Mutating a minibinder against a bacterial helix-turn-helix transcriptional regulator

The target is a bacterial helix-turn-helix transcriptional regulator, or possibly one domain of it.

Target sequence: MPATKSAYAQLEDVVGCKWSVSVLCAVAAGINRPGALERHIKGISTKVLSERLRKLTAFGLLAKHVFTELPPRTEYALTPNGLKLVSIIEQIKLLEGEIRSSETEMAALAARPQRQSTP

Starting binder sequence: SSREEAERIKRFIEEISKAESDEEVRRLTRKFGMDKRLAAKAIYKLGLLMVKDEASYQRYLRIWRAANRIGEEIDRERAAQ

Modelled complex:
Amino acid sequence: MPATKSAYAQLEDVVGCKWSVSVLCAVAAGINRPGALERHIKGISTKVLSERLRKLTAFGLLAKHVFTELPPRTEYALTPNGLKLVSIIEQIKLLEGEIRSSETEMAALAARPQRQSTP
Amino acid sequence: SSREEAERIKRFIEEISKAESDEEVRRLTRKFGMDKRLAAKAIYKLGLLMVKDEASYQRYLRIWRAANRIGEEIDRERAAQ
């Protein structure tokens, strides 16, 4: 059962997978039932969503809760590690925005006339 | 307004962090009118602040469940109007 893959390598796989990131962030935003997740995450198939939920739960980023209400309901919550990882992902998104702002600023500077006397 | 929303979320977090029962969590969630979206946003922020060990995580989960359930109820009530 234990894979030789390190926790860091598994985290790389999660962060590098748009479906995994989408699921984690949606759960953080309160979209925590499988059906609601499928409707919220555009383009995700039922099969892919189920696989992501299973893997994220197995890695310990999500906790699955099955309630025996009528009708029965399944909800996912972020674990402590899941809370931390979403926080890191949000900081990555903020950094991406900062990088894009710098790129836009550099492009604008490059487009400016160099001197008044040049053509 | 987003400024009003942010202040409402801040006050809600301050009060719900002191809650000692699911009943108080439910009461506060209704008092502040925290629909599903707002409750989820506030409770995620609370989780980042309060979760440091297993005990605080279990307390976070109880608050999260109670608040989300009321948020769902508020959404349903507003949709029925």

Every structure and effect described here comes from computational prediction, not from measurement.

With p.Leu48Ala/p.Arg69His/p.Glu72Gln, the modelled interface deteriorates sharply, and the starting design remains the running best. In that design, binder Leu48 rests against target Leu83, while binder Arg69 and Glu72 form salt bridges with target Glu69 and Arg73, respectively. The variant cannot be placed reliably on the target. It shortens a hydrophobic side chain and largely removes two charges, and any of these changes could be responsible.

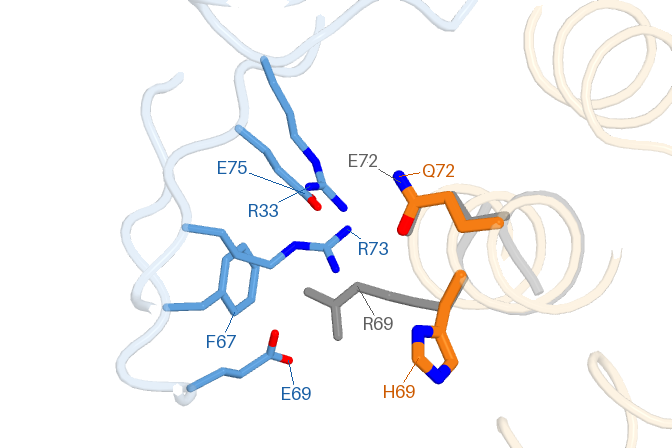
Binder mutations p.Arg69His and p.Glu72Gln are laid onto the earlier pose near target Arg33, Glu69, Arg73 and Glu75, with old side chains gray, new ones orange and target residues blue. These views use one predicted model apiece and draw its polar contacts as dashes; only those that persist from model to model count as bonds in the text.

The single mutation p.Arg69Glu leaves the modelled interface about as good as before and is not kept. Binder Arg69, in helix 4, pairs with target Glu69 but also lies near the like charge of target Arg73. Glutamate makes no persistent contact here. Either the lost attraction and the relieved repulsion offset each other, or neither matters much.

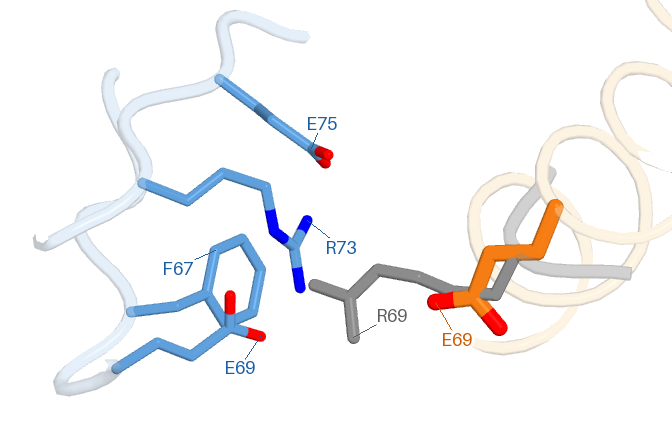
Binder mutation p.Arg69Glu is shown with target Phe67, Glu69, Arg73 and Glu75.

With p.Ala40Gly, the modelled interface improves, and this variant becomes the running best. Binder Ala40, in helix 3, sits against target Ala29, whereas glycine only grazes target Ala28, Ala29 and Gly30. One turn along the helix, binder Tyr44 gains a contact with target Glu90. Glycine usually costs a helix some stability, but removing the methyl group may let this one settle more comfortably against the target.

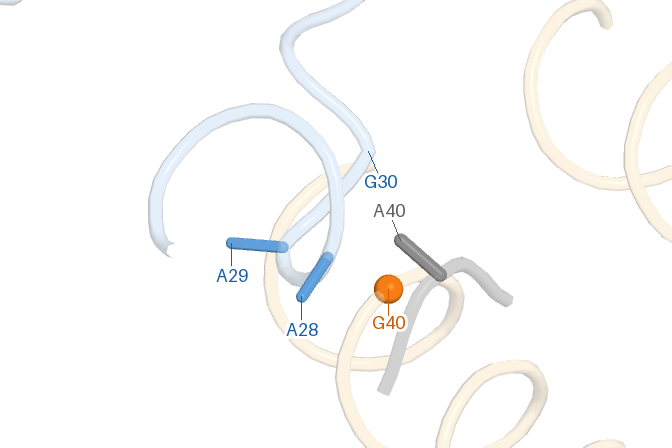
Binder mutation p.Ala40Gly is shown with target Ala28, Ala29 and Gly30.

The variant p.Lys36Thr/p.Trp64Lys makes the modelled interface deteriorate greatly and is discarded. In helix 3, binder Lys36 lies against target Gly30 and hydrogen-bonds to its backbone, while the shorter threonine holds no lasting contact. In helix 4, binder Trp64 covers target Asn32, Tyr76 and Ala77, of which lysine retains only Ala77. Binder Tyr44, Tyr60 and Arg69 also lose contacts. Lost reach at position 36 and a new charge at position 64 are both plausible causes.

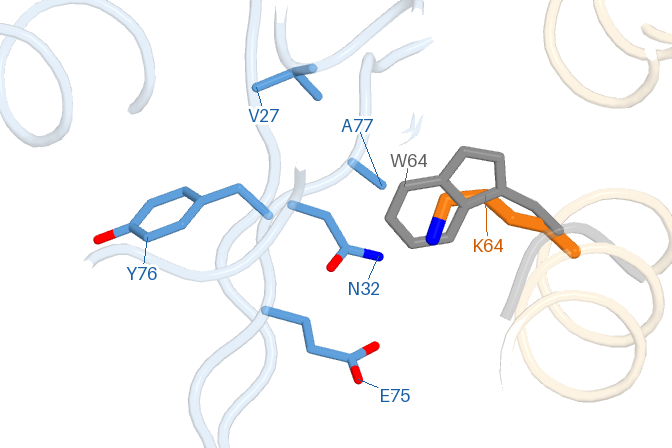
Binder mutation p.Trp64Lys is shown with target Val27, Asn32, Glu75, Tyr76 and Ala77.

For p.Tyr57Leu/p.Trp64Ile, the modelled interface deteriorates severely, so the running best stands. Binder Tyr57, in helix 4, hydrogen-bonds to the backbone of target Leu78 and lies against target Thr79 and Pro80. Leucine has no side-chain group for such a bond, and isoleucine lacks the broad ring that Trp64 lays against the target. No dependable binding arrangement emerges, and the two effects cannot be separated.

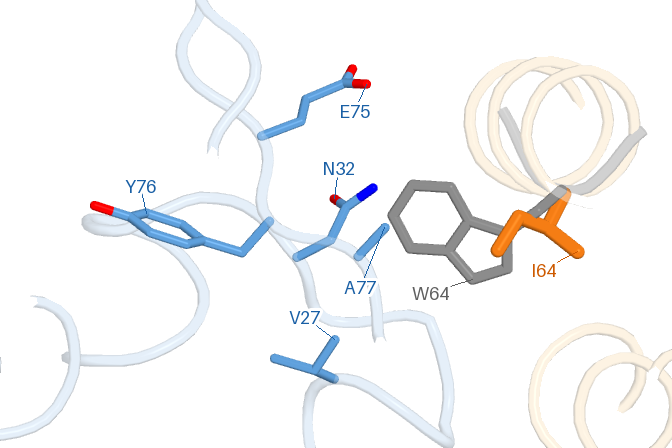
Binder mutation p.Trp64Ile is laid onto the earlier pose beside target Val27, Asn32, Glu75, Tyr76 and Ala77.

A large deterioration of the modelled interface follows p.Leu48Ile/p.Tyr57His, which is dropped. Binder His57 keeps the tyrosine's hydrogen bond and packing partners, and Ile48, in helix 3, keeps target Leu83 while adding Ser87. Elsewhere, binder Tyr44 trades target Leu78 for Ser87, Trp64 gains target Val27, and Arg69 and Glu72 lose their packing and salt bridge with target Arg73. The local contacts do not explain the outcome, though the distant changes suggest that the binder has shifted.

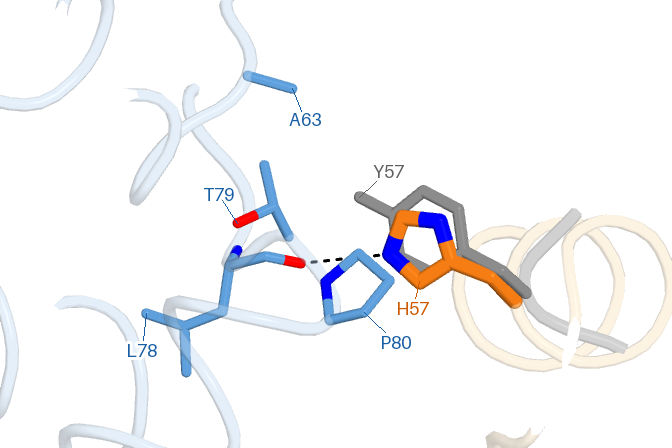
Binder mutation p.Tyr57His is shown with target Ala63, Leu78, Thr79 and Pro80.

On introducing p.Tyr44Leu/p.Asn68Ile, the modelled interface deteriorates markedly, and neither mutation is retained. Binder Tyr44 spans target Ala28, Leu78, Leu83, Val86 and Glu90 and hydrogen-bonds to the backbone of Ser87. Binder Asn68, in helix 4, merely brushes target Gly30 and Asn32. The variant's position on the target is uncertain. Leucine suits a hydrophobic patch but offers neither a ring nor a hydrogen bond, and isoleucine may sit poorly beside a polar loop.

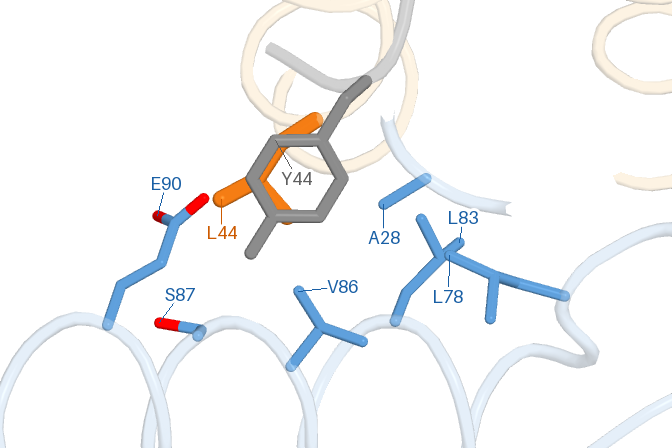
Binder mutation p.Tyr44Leu is laid onto the earlier pose among target Ala28, Leu78, Leu83, Val86, Ser87 and Glu90.

With p.Tyr60Trp, the modelled interface is essentially unchanged, and the running best keeps its tyrosine. Both side chains reach from binder helix 4 to target Leu83. Either aromatic ring appears able to cover this leucine, and the larger one finds no additional partner.

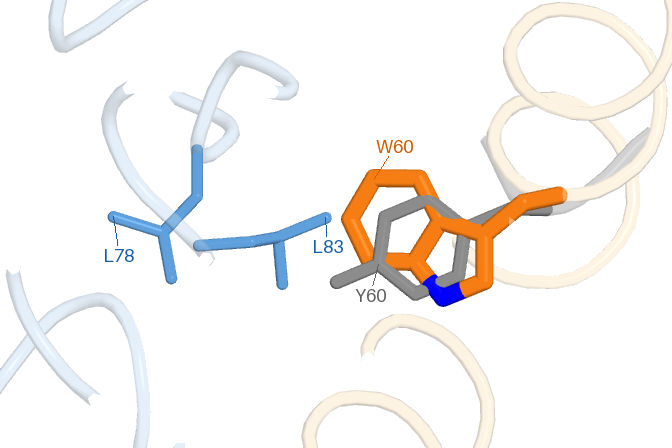
Binder mutation p.Tyr60Trp is shown with target Leu78 and Leu83.

The combination p.Tyr57Asn/p.Tyr60Trp/p.Arg69Tyr causes the modelled interface to deteriorate steeply and is set aside. No reliable complex is predicted. Since Trp60 is tolerated alone, suspicion falls on the other mutations. Asparagine may be too short to reproduce the hydrogen bond from binder Tyr57 to target Leu78. Tyrosine cannot replace the salt bridge that binder Arg69, in the running best, makes with target Glu75.

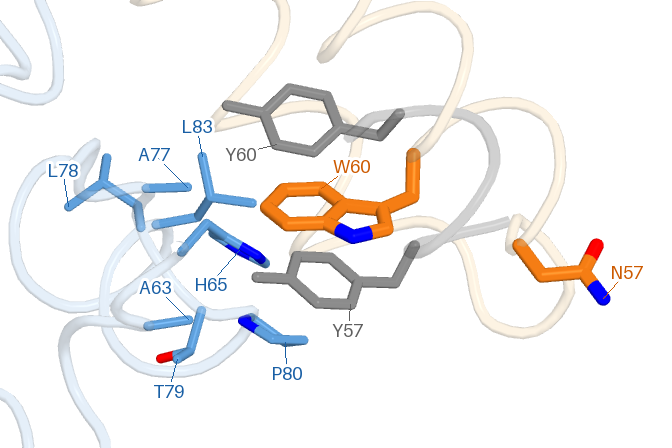
Binder mutations p.Tyr57Asn and p.Tyr60Trp are laid onto the earlier pose near target His65, Ala77, Leu78, Thr79, Pro80 and Leu83.

Under p.Val51Ile/p.Arg69Leu, the modelled interface deteriorates heavily, leaving the running best in place. Binder Val51, in the loop between helices 3 and 4, nestles against target Pro80 and Leu83, and Arg69 touches target Arg73 while pairing with Glu75. The variant finds no convincing placement. Isoleucine might crowd a snug site, or leucine might be unwelcome among charged residues. Loss of arginine is a doubtful explanation by itself, because p.Arg69Glu is tolerated in the starting design.

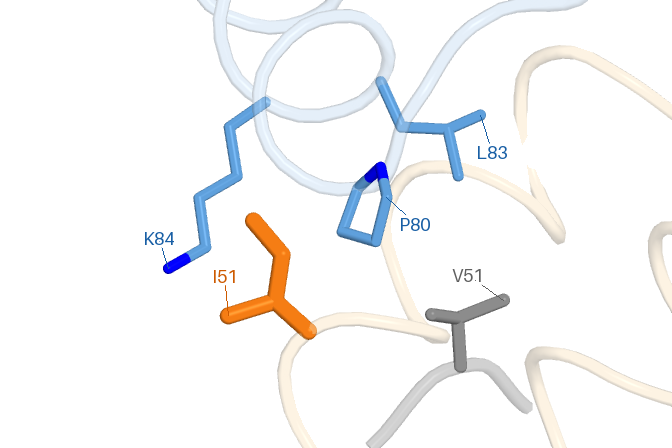
Binder mutation p.Val51Ile is laid onto the earlier pose beside target Pro80, Leu83 and Lys84.

With p.Gly47Phe/p.Leu48Gly/p.Leu61Val, the modelled interface deteriorates drastically, and the variant goes no further. In helix 3, binder Gly47 skims target Leu83 and Leu48 rests against it, while Leu61 in helix 4 lightly touches target His65 and Ala77. How the variant would sit on the target is unresolved. Phenylalanine may not fit where there was no side chain, glycine removes the packing of Leu48, and valine is less favorable in a helix than leucine.

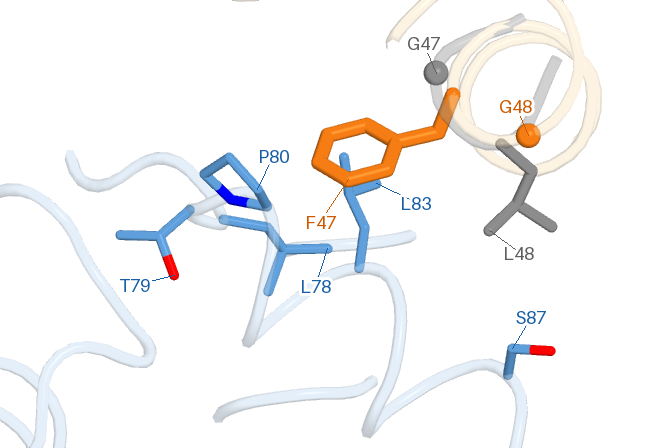
Binder mutations p.Gly47Phe and p.Leu48Gly are laid onto the earlier pose near target Leu78, Thr79, Pro80, Leu83 and Ser87.

The mutation p.Leu49Glu makes no appreciable difference to the modelled interface and is not adopted. Neither side chain at this position in binder helix 3 keeps contact with the target, which probably explains why a charge is tolerated. Binder Arg69 and Glu72 lose their salt bridges to target Glu75 and Arg73 at no evident cost, suggesting that these pairings contribute little.

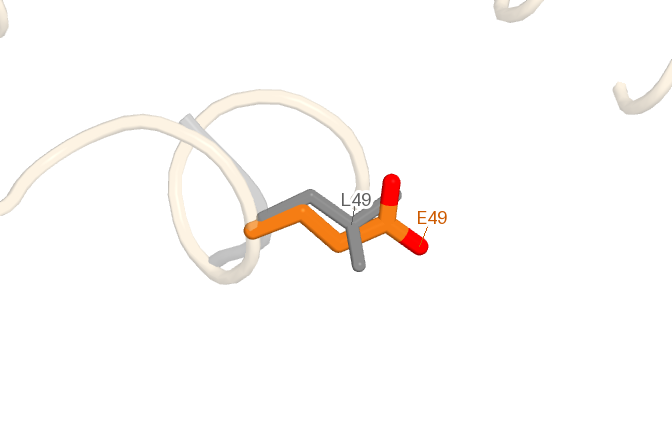
Binder mutation p.Leu49Glu is shown with no target residue close enough to be drawn.

When p.Lys36Arg/p.Leu49Glu/p.Tyr60Trp is introduced, the modelled interface improves, and all three mutations enter the running best. Binder Arg36 still lies against target Gly30, although it lacks the lysine's hydrogen bond and approaches the like charge of target Arg33. Glu49 stays clear of the target, and Trp60 covers target Leu83. Meanwhile, binder Trp64 moves from target Asn32 and Tyr76 to Val27, Ala28 and Gly30. Glu49 and Trp60 are each neutral alone, which points to Arg36 or to the combination, but Arg36 is not tested separately and its contacts show no obvious advantage.

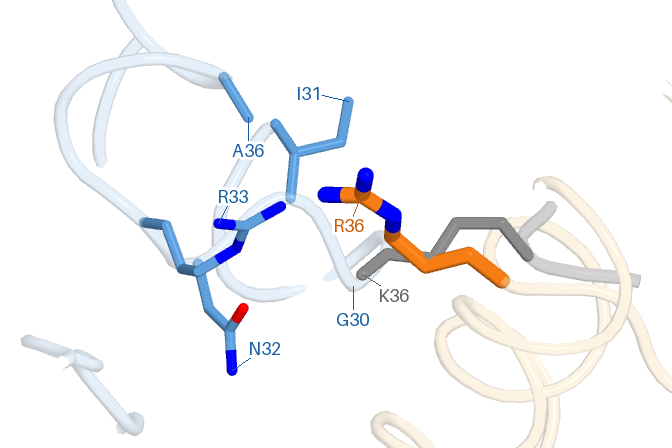
Binder mutation p.Lys36Arg is shown with target Gly30, Ile31, Asn32, Arg33 and Ala36.

The modelled interface improves with p.Tyr44His/p.Trp64Asn, and this variant takes over as the running best. Binder His44 gives up the tyrosine's contacts with target Ala28, Leu78 and Glu90. It lies against target Leu83, Val86 and Ser87, and its hydrogen bond goes to the backbone of Leu83 instead of Ser87. Binder Asn64 only grazes target Ala77, abandoning the tryptophan's contacts with Val27, Ala28 and Gly30, and binder Asn68 now rests against target Gly30. The two smaller side chains may together allow a closer fit, though neither can be credited alone. A large ring at position 64 is evidently dispensable in this setting.

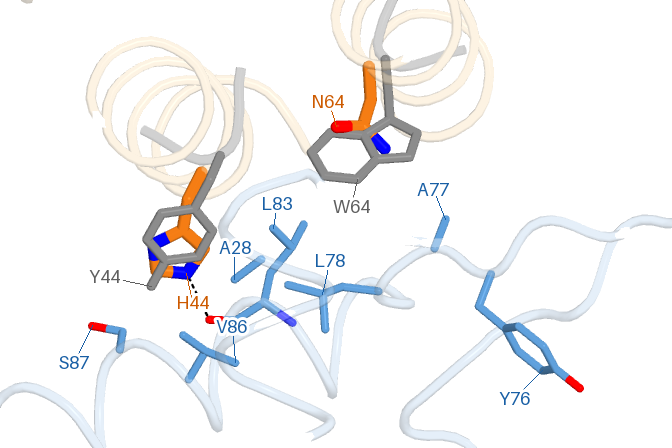
Binder mutations p.Tyr44His and p.Trp64Asn are shown with target Ala28, Ala77, Leu78, Leu83, Val86 and Ser87.

With p.Tyr57Thr/p.Arg69Ile, the modelled interface deteriorates profoundly, and the running best is unchanged. The variant has no trustworthy placement. Threonine carries a hydroxyl but probably cannot reach the backbone of target Leu78 as binder Tyr57 does, and isoleucine puts a hydrophobic group where binder Arg69 meets target Arg73 and Glu75. Both replacements are also beta-branched, which may strain helix 4.

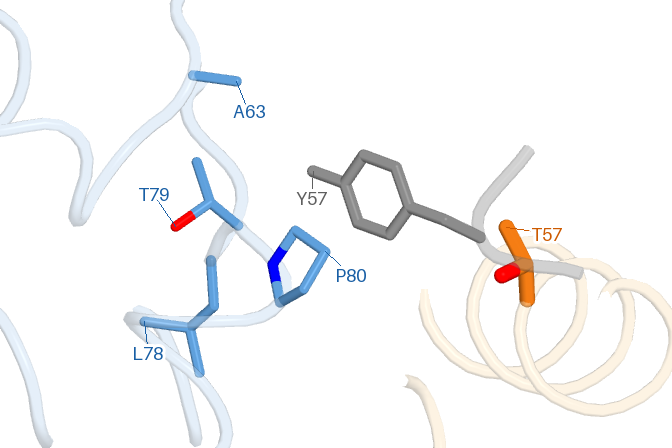
Binder mutation p.Tyr57Thr is laid onto the earlier pose beside target Ala63, Leu78, Thr79 and Pro80.

For p.Val51Gln/p.Glu72Arg, the modelled interface deteriorates substantially, and the mutations are rejected. Binder Gln51 touches target Pro80 as valine does, but brings a polar amide to a nonpolar ring. Binder Glu72, in helix 4, forms salt bridges with target Arg33 and Arg73, whereas Arg72 faces both as like charges, despite pairing with target Glu75. Binder His44, Leu61 and Arg69 lose contacts, while Arg65 gains target His65. Repulsion is a plausible cause, although the glutamine may share the blame.

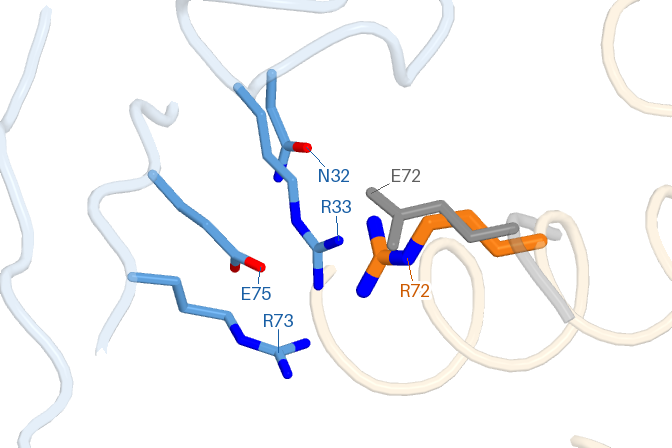
Binder mutation p.Glu72Arg is shown with target Asn32, Arg33, Arg73 and Glu75.

The best design overall carries p.Lys36Arg/p.Ala40Gly/p.Tyr44His/p.Leu49Glu/p.Tyr60Trp/p.Trp64Asn. Its modelled interface is greatly improved over the start and is predicted with confidence.

Final binder sequence: SSREEAERIKRFIEEISKAESDEEVRRLTRKFGMDRRLAGKAIHKLGLEMVKDEASYQRWLRINRAANRIGEEIDRERAAQ

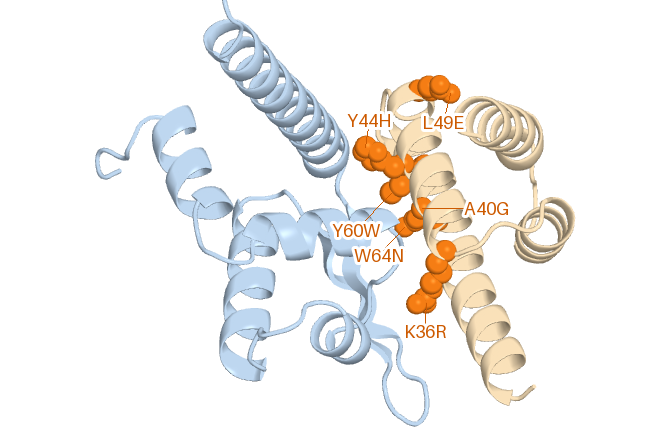
The whole final complex is shown with the target pale blue, the binder pale orange and the side chains that differ from the start as orange spheres.

The predictions favor a binder that gathers around target Pro80 and Leu83, with leucine at binder position 48, valine at 51 and either tyrosine or tryptophan at 60. They also favor ringed side chains that hydrogen-bond to the target backbone, with Tyr57 reaching target Leu78 and histidine at 44, paired with a small polar Asn64, reaching target Leu83. Glycine is preferred to alanine at binder position 40, opposite target Ala29, and a long basic side chain is retained at 36, beside target Gly30. Along helix 4, binder Leu61 and Arg65 meet target His65 and Phe67, and Asn68 meets target Gly30 and Asn32. At the charged edge, binder Arg65 and Arg69 pair with target Glu75, and Glu72 with target Arg33 and Arg73, although individual salt bridges can be lost without a predicted penalty.

The predictions disfavor variants that replace binder Leu48, Val51 or Tyr57, put leucine at 44, bulk at 47, lysine or isoleucine at 64, hydrophobic residues at 69, or a positive charge at 72. Each of these changes appears only alongside others, so they are cautions rather than separately established rules.